Side chains at a nanobody interface with an HTH protein

The target is an HTH cro/C1-type domain-containing protein from Enterobacterales. The site is a set of helices beside a short strand near the end of the chain.

Target sequence: MKRSHDTVIINHRLINRQGNTVIGKRLRLARVNVGLTQAELGRQAGIDEESAGARVSQYEKETHAPDFKLVCRFAAVLDVPEAYFYAVDDDLATLILQYHRYKKNNPNSTLLITPQ

Starting nanobody: EVQLVESGGGLVQPGGSLTLSCAASGSSISTYYMAWYRQAPGKKRELVAGILSNGAHWYMDSVKGRFTISRDNAKNSVYLQMNSLRAEDTAVYYCAATDVNYGGSGPFYWGQGTLVTVSS

Predicted complex (target, then binder):
């Protein structure tokens, strides 16, 4: 059963932080973007062939959580920074990916980020 | 889902200025990361500037201090103010967009481009 996001804590815990993780959402979107099936991602990340698809499916549905070492292997396969999987804010996730892609294509260049 | 049309390109002398506009249709850009790319003849397309839906923005090093990206969500448009133009800024400029709701992993949409020529 899922609770609403109406926690009344004032500070950092005020927002829709009901233990919310985004690993499943980020994993699915990054996987689809590179054209891999769940089983293919799992195998390339080192999950046993027999369970690779099922385990990735469970991680994407967030019925199970991958440990950090497995997240790092997913990040390597998908060519995204590990931080991407933990950025709850969609703008931050977008920034992380755009920075990563920029630096891969422009390793000697500076990307200057300014606030609004 | 979003269509992008660039305008404002043209011929300009070195040191001159141009404002590029990118008009979006089909969807509101309020949740979109918007960017300007450029491609000079014989070169790869390169990022010039990007702006998040929250307004945070960035520039490639060679244009910092000369170019300014901005967005106007009410007009569904993004702009690139280009000042102190140089011959090396000559390129086709493209507007690009992706919905941040996909965390940067969603599809990118591209305009058809507008030519900027900086020449005496």
């Amino acid at each position: 059963m899922k609770r609403s996001h109406d926690t009344v804590i004032i500070n950092h815990r005020l927002i829709n932080r009901q233990g919310n993780t985004v690993i499943g959402k980020r994993l699915r979107l990054a996987r689809v973007n590179v054209g891999l099936t769940q089983a293919e991602l799992g195998r390339q990340a080192g999950i046993d062939e027999e369970s690779a698809g099922a385990r990735v499916s469970q991680y994407e549905k967030e019925t199970h959580a991958p440990d950090f070492k497995l997240v790092c292997r997913f990040a390597a396969v998908l060519d995204v920074p590990e931080a991407y999987f933990y950025a709850v804010d969609d703008d931050l996730a977008t920034l992380i990916l755009q920075y990563h892609r920029y630096k891969k294509n422009n390793p000697n260049s500076t990307l200057l980020i300014t606030p609004q | 889902e979003v269509q992008l049309v660039e305008s404002g390109g043209g011929l300009v002398q070195p040191g001159g200025s141009l404002t590029l506009s990118c008009a979006a249709s089909g969807s509101s850009i309020s949740t979109y990361y918007m960017a300007w790319y450029r491609q000079a003849p014989g070169k790869k397309r390169e990022l010039v500037a990007g702006i998040l839906s929250n307004g945070a923005h960035w520039y490639m090093d060679s244009v910092k201090g000369r170019f300014t990206i901005s967005r106007d969500n009410a007009k569904n448009s993004v702009y690139l103010q280009m000042n102190s133009l140089r011959a090396e800024d000559t390129a086709v400029y493209y507007c690009a967009a992706t919905d941040v709701n996909y965390g940067g992993s969603g599809p990118f949409y591209w305009g058809q481009g507008t030519l900027v020529t900086v020449s005496s």

All structures and outcomes here come from computation, not experiment. Numbering is sequential along each chain and follows no antibody scheme. At the start, the binder's CDR2 pairs with the target strand at Leu112 and Thr114, while CDR1 and CDR3 meet the helices. Each round changes the binder and is compared with the best design so far, the reference.

Round 1 is Y33N/Y59M/V100T, which is predicted to engage the target worse than the starting design. Binder Tyr33 originally rests on target Thr94 and Gln98, Tyr59 pairs with the backbone of target Leu112, and Val100 touches target Asp90 and Thr94. The variant cannot be placed reliably, and no single change can be blamed.

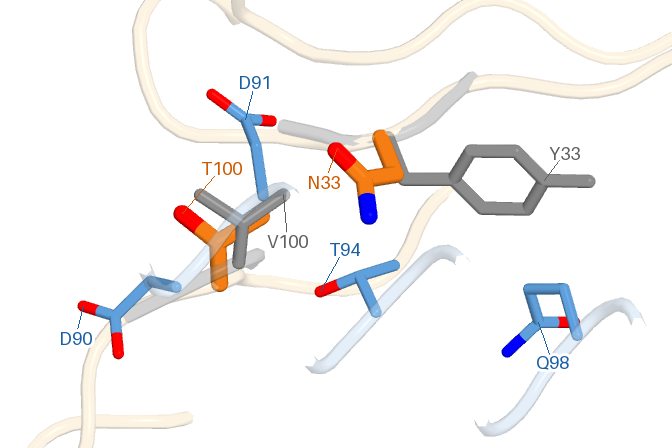
V100T and Y33N, laid onto the earlier pose, with old side chains gray, new ones orange, and target Asp90, Asp91, Thr94 and Gln98 blue. Only one of the repeated predictions is pictured each time, with dashes for its possible hydrogen bonds; the discussion ignores those that don't recur across predictions.

In round 2, with N101R, predicted affinity rises. Both Asn and Arg make a backbone hydrogen bond to target Lys25, so the contacts do not explain the gain. A positive charge may suit the nearby target Asp90. N101R is carried forward.

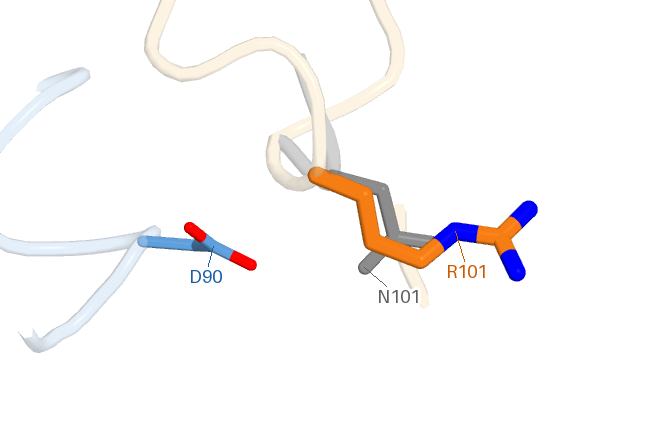
N101R beside target Asp90.

In round 3, the G55Q/V100H variant, modelled binding is far weaker than in the reference. Binder Gly55 only grazes target Gln116, while Val100 sits against target Asp90 and Thr94. Either larger replacement might crowd the interface, but there is no dependable pose to tell us.

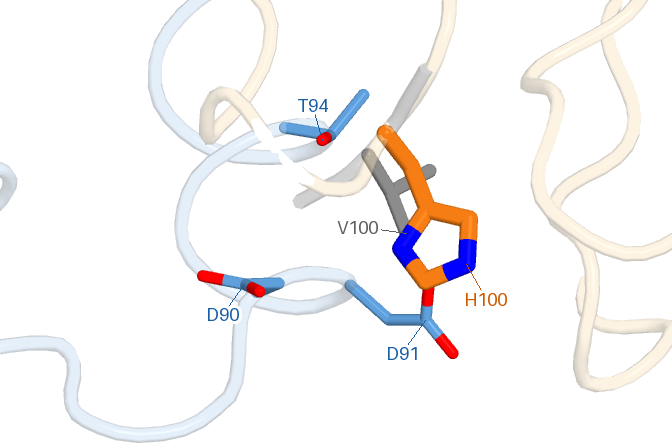
V100H with target Asp90, Asp91 and Thr94.

Round 4 puts H57L in place, and the target is predicted to be engaged about as well as before. Leu loses the packing of His against target Thr114 but keeps the hydrogen bond between their backbones, which needs no particular side chain. The reference stands.

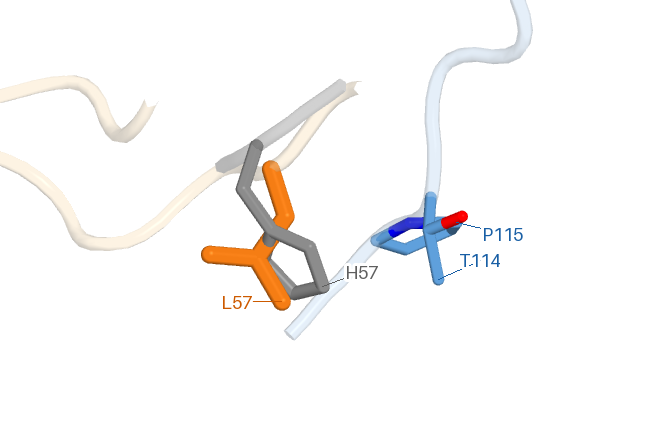
H57L with target Thr114 and Pro115.

In round 5, with Y33N alone, computed affinity falls sharply. The ring that covers target Thr94 and Gln98 is gone, and no convincing pose emerges. Asn is probably too small and polar to replace that broad surface.

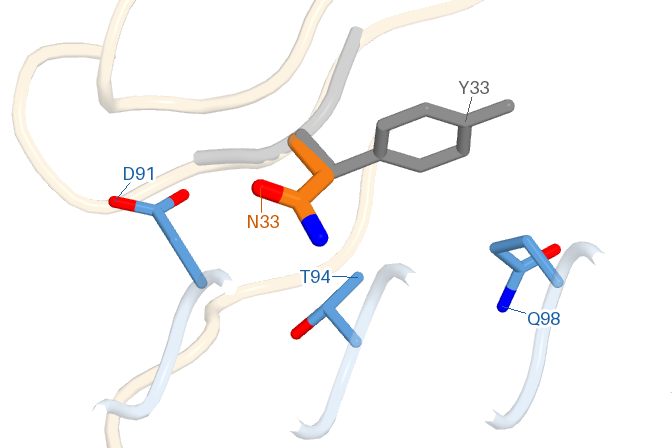
Y33N, laid onto the earlier pose, with target Asp91, Thr94 and Gln98.

Round 6 is A56I/S105F, and binding is expected to be about as strong as in the reference. Binder position 56 only brushes the target either way. Binder Ser105 touches target Leu29 and hydrogen-bonds to Tyr84, whereas Phe gives up that bond and spreads over target Leu29, Ala30, Asn33, Val80, Tyr84 and Leu97. Binder His57 gains a hydrogen bond to target Thr114, and binder Tyr102 leaves target Leu29. Gains and losses may cancel, and neither change is kept.

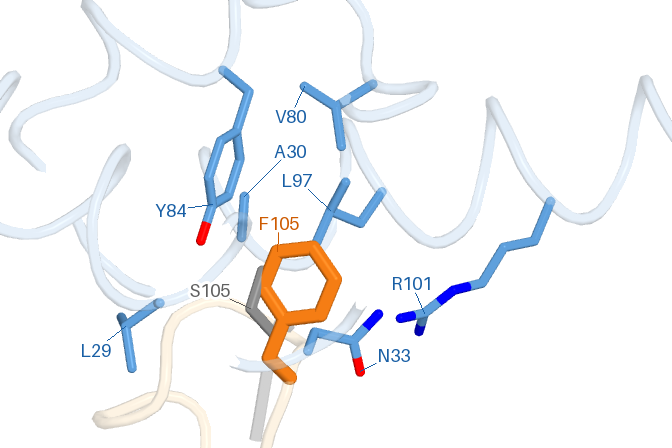
S105F among target Leu29, Ala30, Asn33, Val80, Tyr84 and Leu97.

In round 7, with A56I alone, modelled engagement is about equal to that of the reference. Ala skims target Thr114 and Gln116, and Ile skims Ile113 and Thr114, so the added bulk apparently finds little to hold.

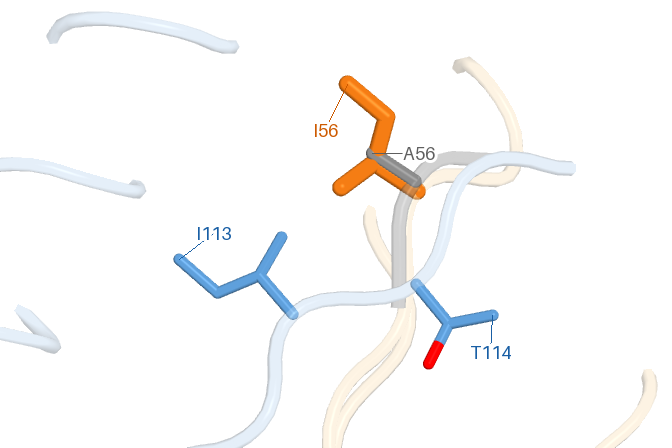
A56I near target Ile113 and Thr114.

In round 8, with S53R/G104N/S105M, predicted affinity stays about where it was. Binder Arg53 trades hydrogen bonds to target Asp91 for a salt bridge. Asn104 leans on target Thr94 but lacks the glycine's backbone hydrogen bonds to target Thr94 and Arg101, and Met105 exchanges the bond to target Tyr84 for wider packing. Binder Tyr33 gains a hydrogen bond to target Gln98, while Leu52, Asn54 and Val100 lose packing against the target's Asp90 and Asp91 patch. None of the changes is retained.

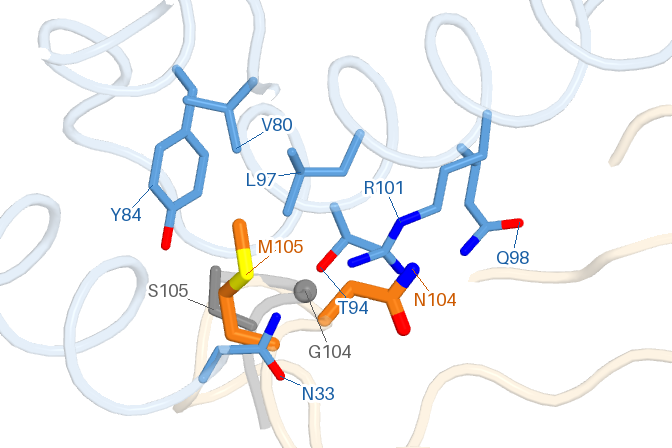
S105M and G104N with target Asn33, Tyr84, Thr94, Leu97 and Arg101.

In round 9, the S53K/V100E/Y102F variant, computed binding is roughly as strong as in the reference, which stays. Binder Lys53 touches target Asp91 without the serine's hydrogen bonds. Glu100 still meets target Thr94 but brings a negative charge close to Asp91. Phe102 stays on target Leu29 and adds a backbone hydrogen bond to Tyr84, perhaps offsetting that repulsion.

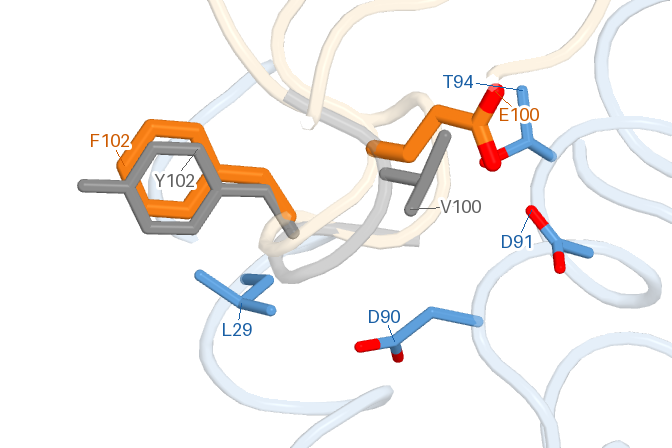
V100E and Y102F with target Leu29, Asp90, Asp91 and Thr94.

Round 10 puts Y33T in place, and predicted engagement is far worse, with no reliable pose. Like Asn, Thr is presumably too short to span target Thr94 and Gln98 as the ring does.

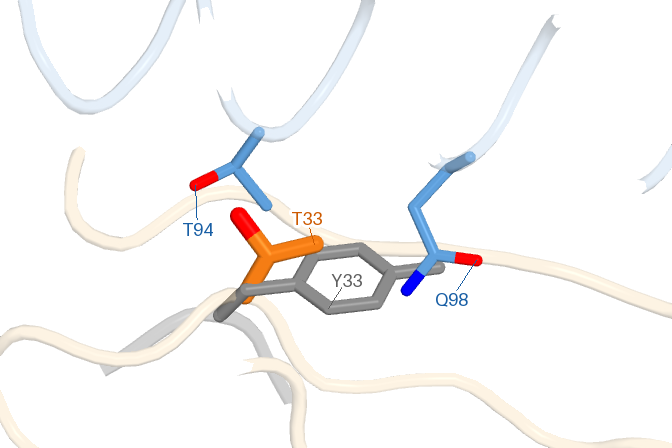
Y33T with target Thr94 and Gln98.

In round 11, with Y33W/A56I/V100I, expected affinity falls. The new contacts are uncertain because the variant cannot be docked with confidence. Since A56I alone is neutral, suspicion rests on binder positions 33 and 100, which both touch target Thr94 in the reference and may lack room to grow.

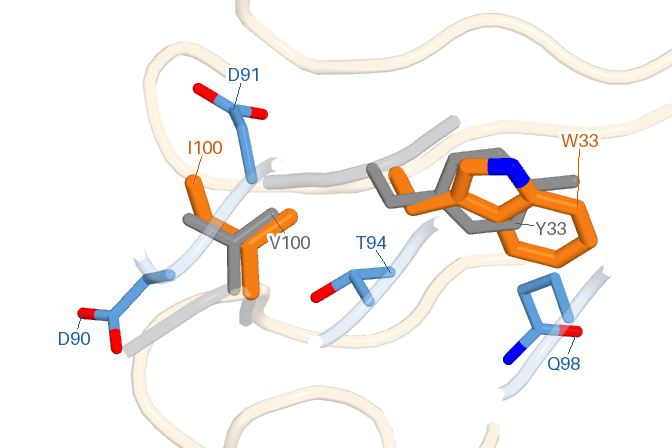
V100I and Y33W with target Asp90, Asp91, Thr94 and Gln98.

In round 12, the R101L variant, modelled binding is weaker than in the reference. The backbone hydrogen bond to target Lys25 survives. Arg thus outranks both Asn and Leu with the same contact, which suggests that its charge is what helps.

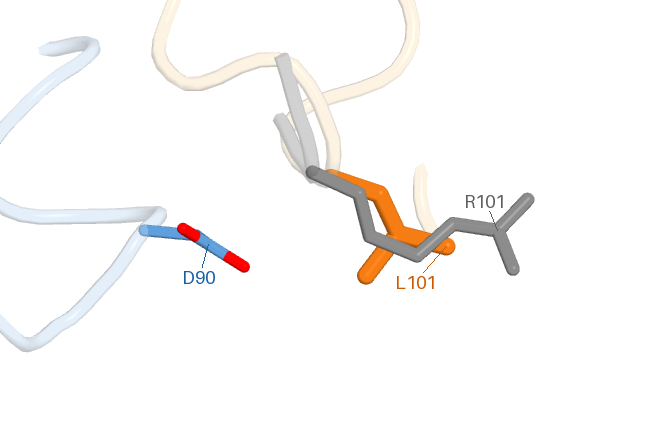
R101L beside target Asp90.

Round 13 puts Y33F/W58L/S105F in place, and the target is predicted to be engaged far better. Binder Phe33 covers target Thr94 and Gln98 without the hydroxyl. Leu58 keeps the tryptophan's hydrophobic partners, target Leu95, Leu111 and Ile113, but releases polar Gln98. Phe105 packs as in round 6.

The neighbors adjust too. Binder Leu47 reaches target Leu111, and Leu52 reaches target Leu95. Binder His57 swaps packing on target Thr114 for a hydrogen bond to the Pro115 backbone, and binder Tyr102 leaves target Leu29. A smaller residue at 58 may let the hydrophobic surfaces close together, though no change is isolated here. All three enter the reference.

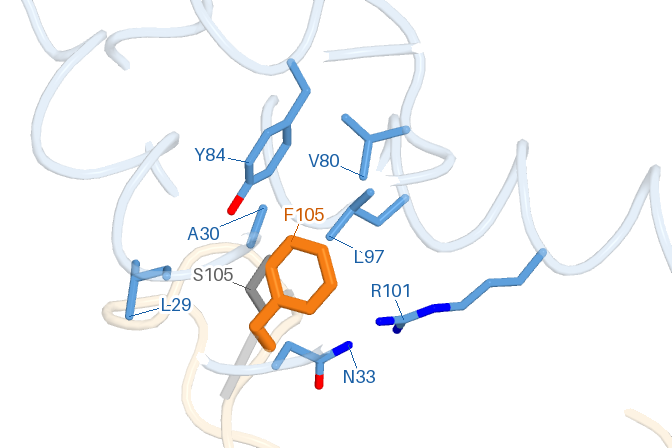
S105F with target Leu29, Ala30, Asn33, Val80, Tyr84 and Leu97.

In round 14, with H57L, computed affinity hardly moves, and His stays. Leu loses the hydrogen bond to target Pro115 but preserves the backbone pairing with Thr114 and the contact with Gln116, so the lost bond seems to matter little.

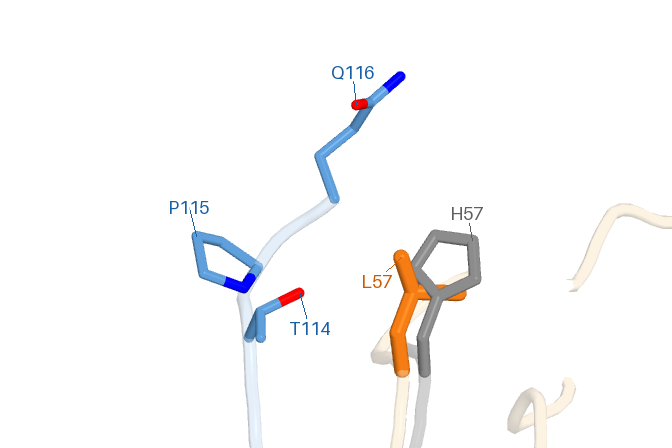
H57L with target Thr114, Pro115 and Gln116.

In round 15, the F105S variant, predicted binding is about as strong as in the reference, which keeps Phe. Ser retains target Leu29 and recovers the hydrogen bond to Tyr84, while the wider packing disappears and binder Leu52 leaves target Leu95. The gain in round 13 therefore probably comes from Y33F, W58L or both.

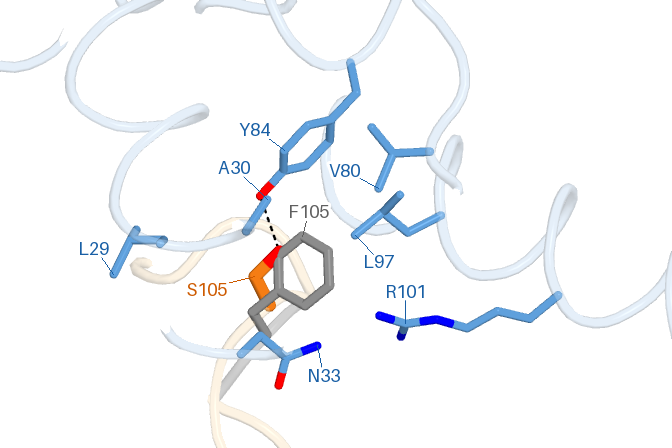
F105S among target Leu29, Asn33, Tyr84 and Leu97.

Round 16 puts F33H in place, and modelled engagement is far worse. His still touches target Thr94, but hydrogen-bonds to Gln98 instead of packing against it, and binder Leu47 loses target Leu111. A ring alone seems insufficient when it is small and polar.

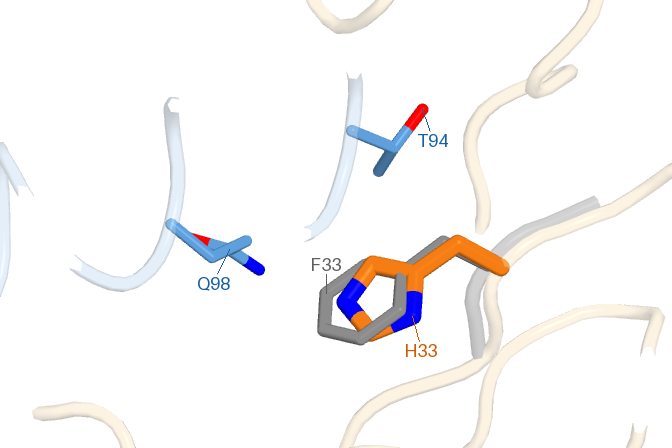
F33H with target Thr94 and Gln98.

In round 17, with N54Q, expected affinity is essentially unchanged. Gln keeps the packing and backbone hydrogen bond with target Asp91 and loses an apparently dispensable bond to target Gln116. The change is not kept.

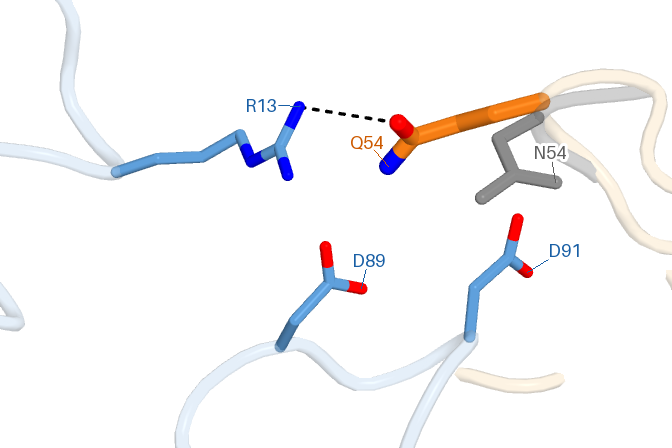
N54Q with target Arg13, Asp89 and Asp91.

In round 18, the H57K/F105S variant, predicted binding is stronger than in the reference. Binder Lys57 keeps the backbone pairing with target Thr114 and the contact with Gln116, but not the bond to Pro115. Ser105 has the same effects as in round 15, where it is neutral, so the gain points to Lys57. Leu makes the same contacts there without benefit, so they do not explain it, though charge may contribute. Both changes are kept.

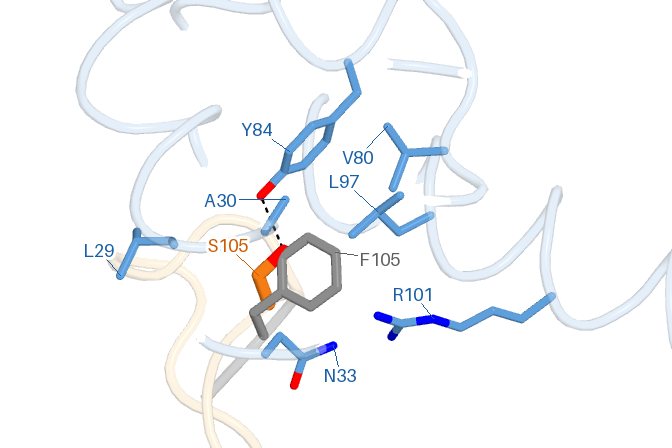
F105S with target Leu29, Ala30, Asn33, Val80, Tyr84 and Leu97.

The best design overall is that of round 18. It carries Y33F/H57K/W58L/N101R relative to the start and is predicted to bind far better, with a confidently modelled interface.

Final nanobody: EVQLVESGGGLVQPGGSLTLSCAASGSSISTYFMAWYRQAPGKKRELVAGILSNGAKLYMDSVKGRFTISRDNAKNSVYLQMNSLRAEDTAVYYCAATDVRYGGSGPFYWGQGTLVTVSS

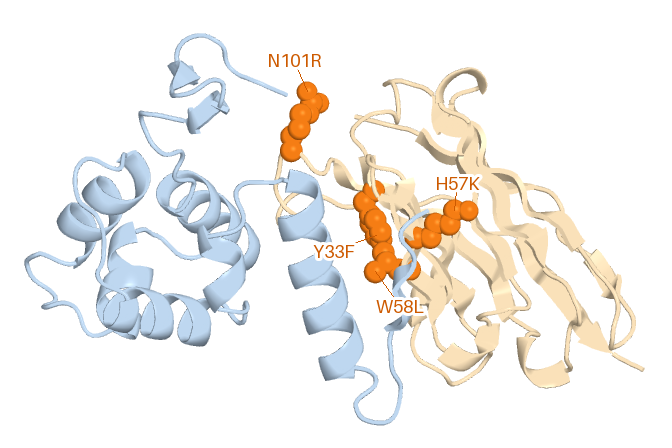
The final complex, with the target pale blue, the binder pale orange and side chains that differ from the start as orange spheres.

The predictions favor a compact hydrophobic center, with binder Phe33 over target Thr94 and Gln98, together with binder Leu58 against target Leu95, Leu111 and Ile113. Around it, binder positions 57 and 59 pair with the target strand through their backbones, Ser53 and Asn54 hold target Asp91, and Gly103 and Gly104 hydrogen-bond to the helices. Positive side chains are preferred at binder positions 57 and 101, while 54, 56 and 105 tolerate the larger residues tried without benefit. The clearest thing to avoid is a small or polar replacement for the ring at binder position 33. Val remains the cautious choice at binder position 100, where alternatives appear only alongside other changes and never in a variant predicted to bind better.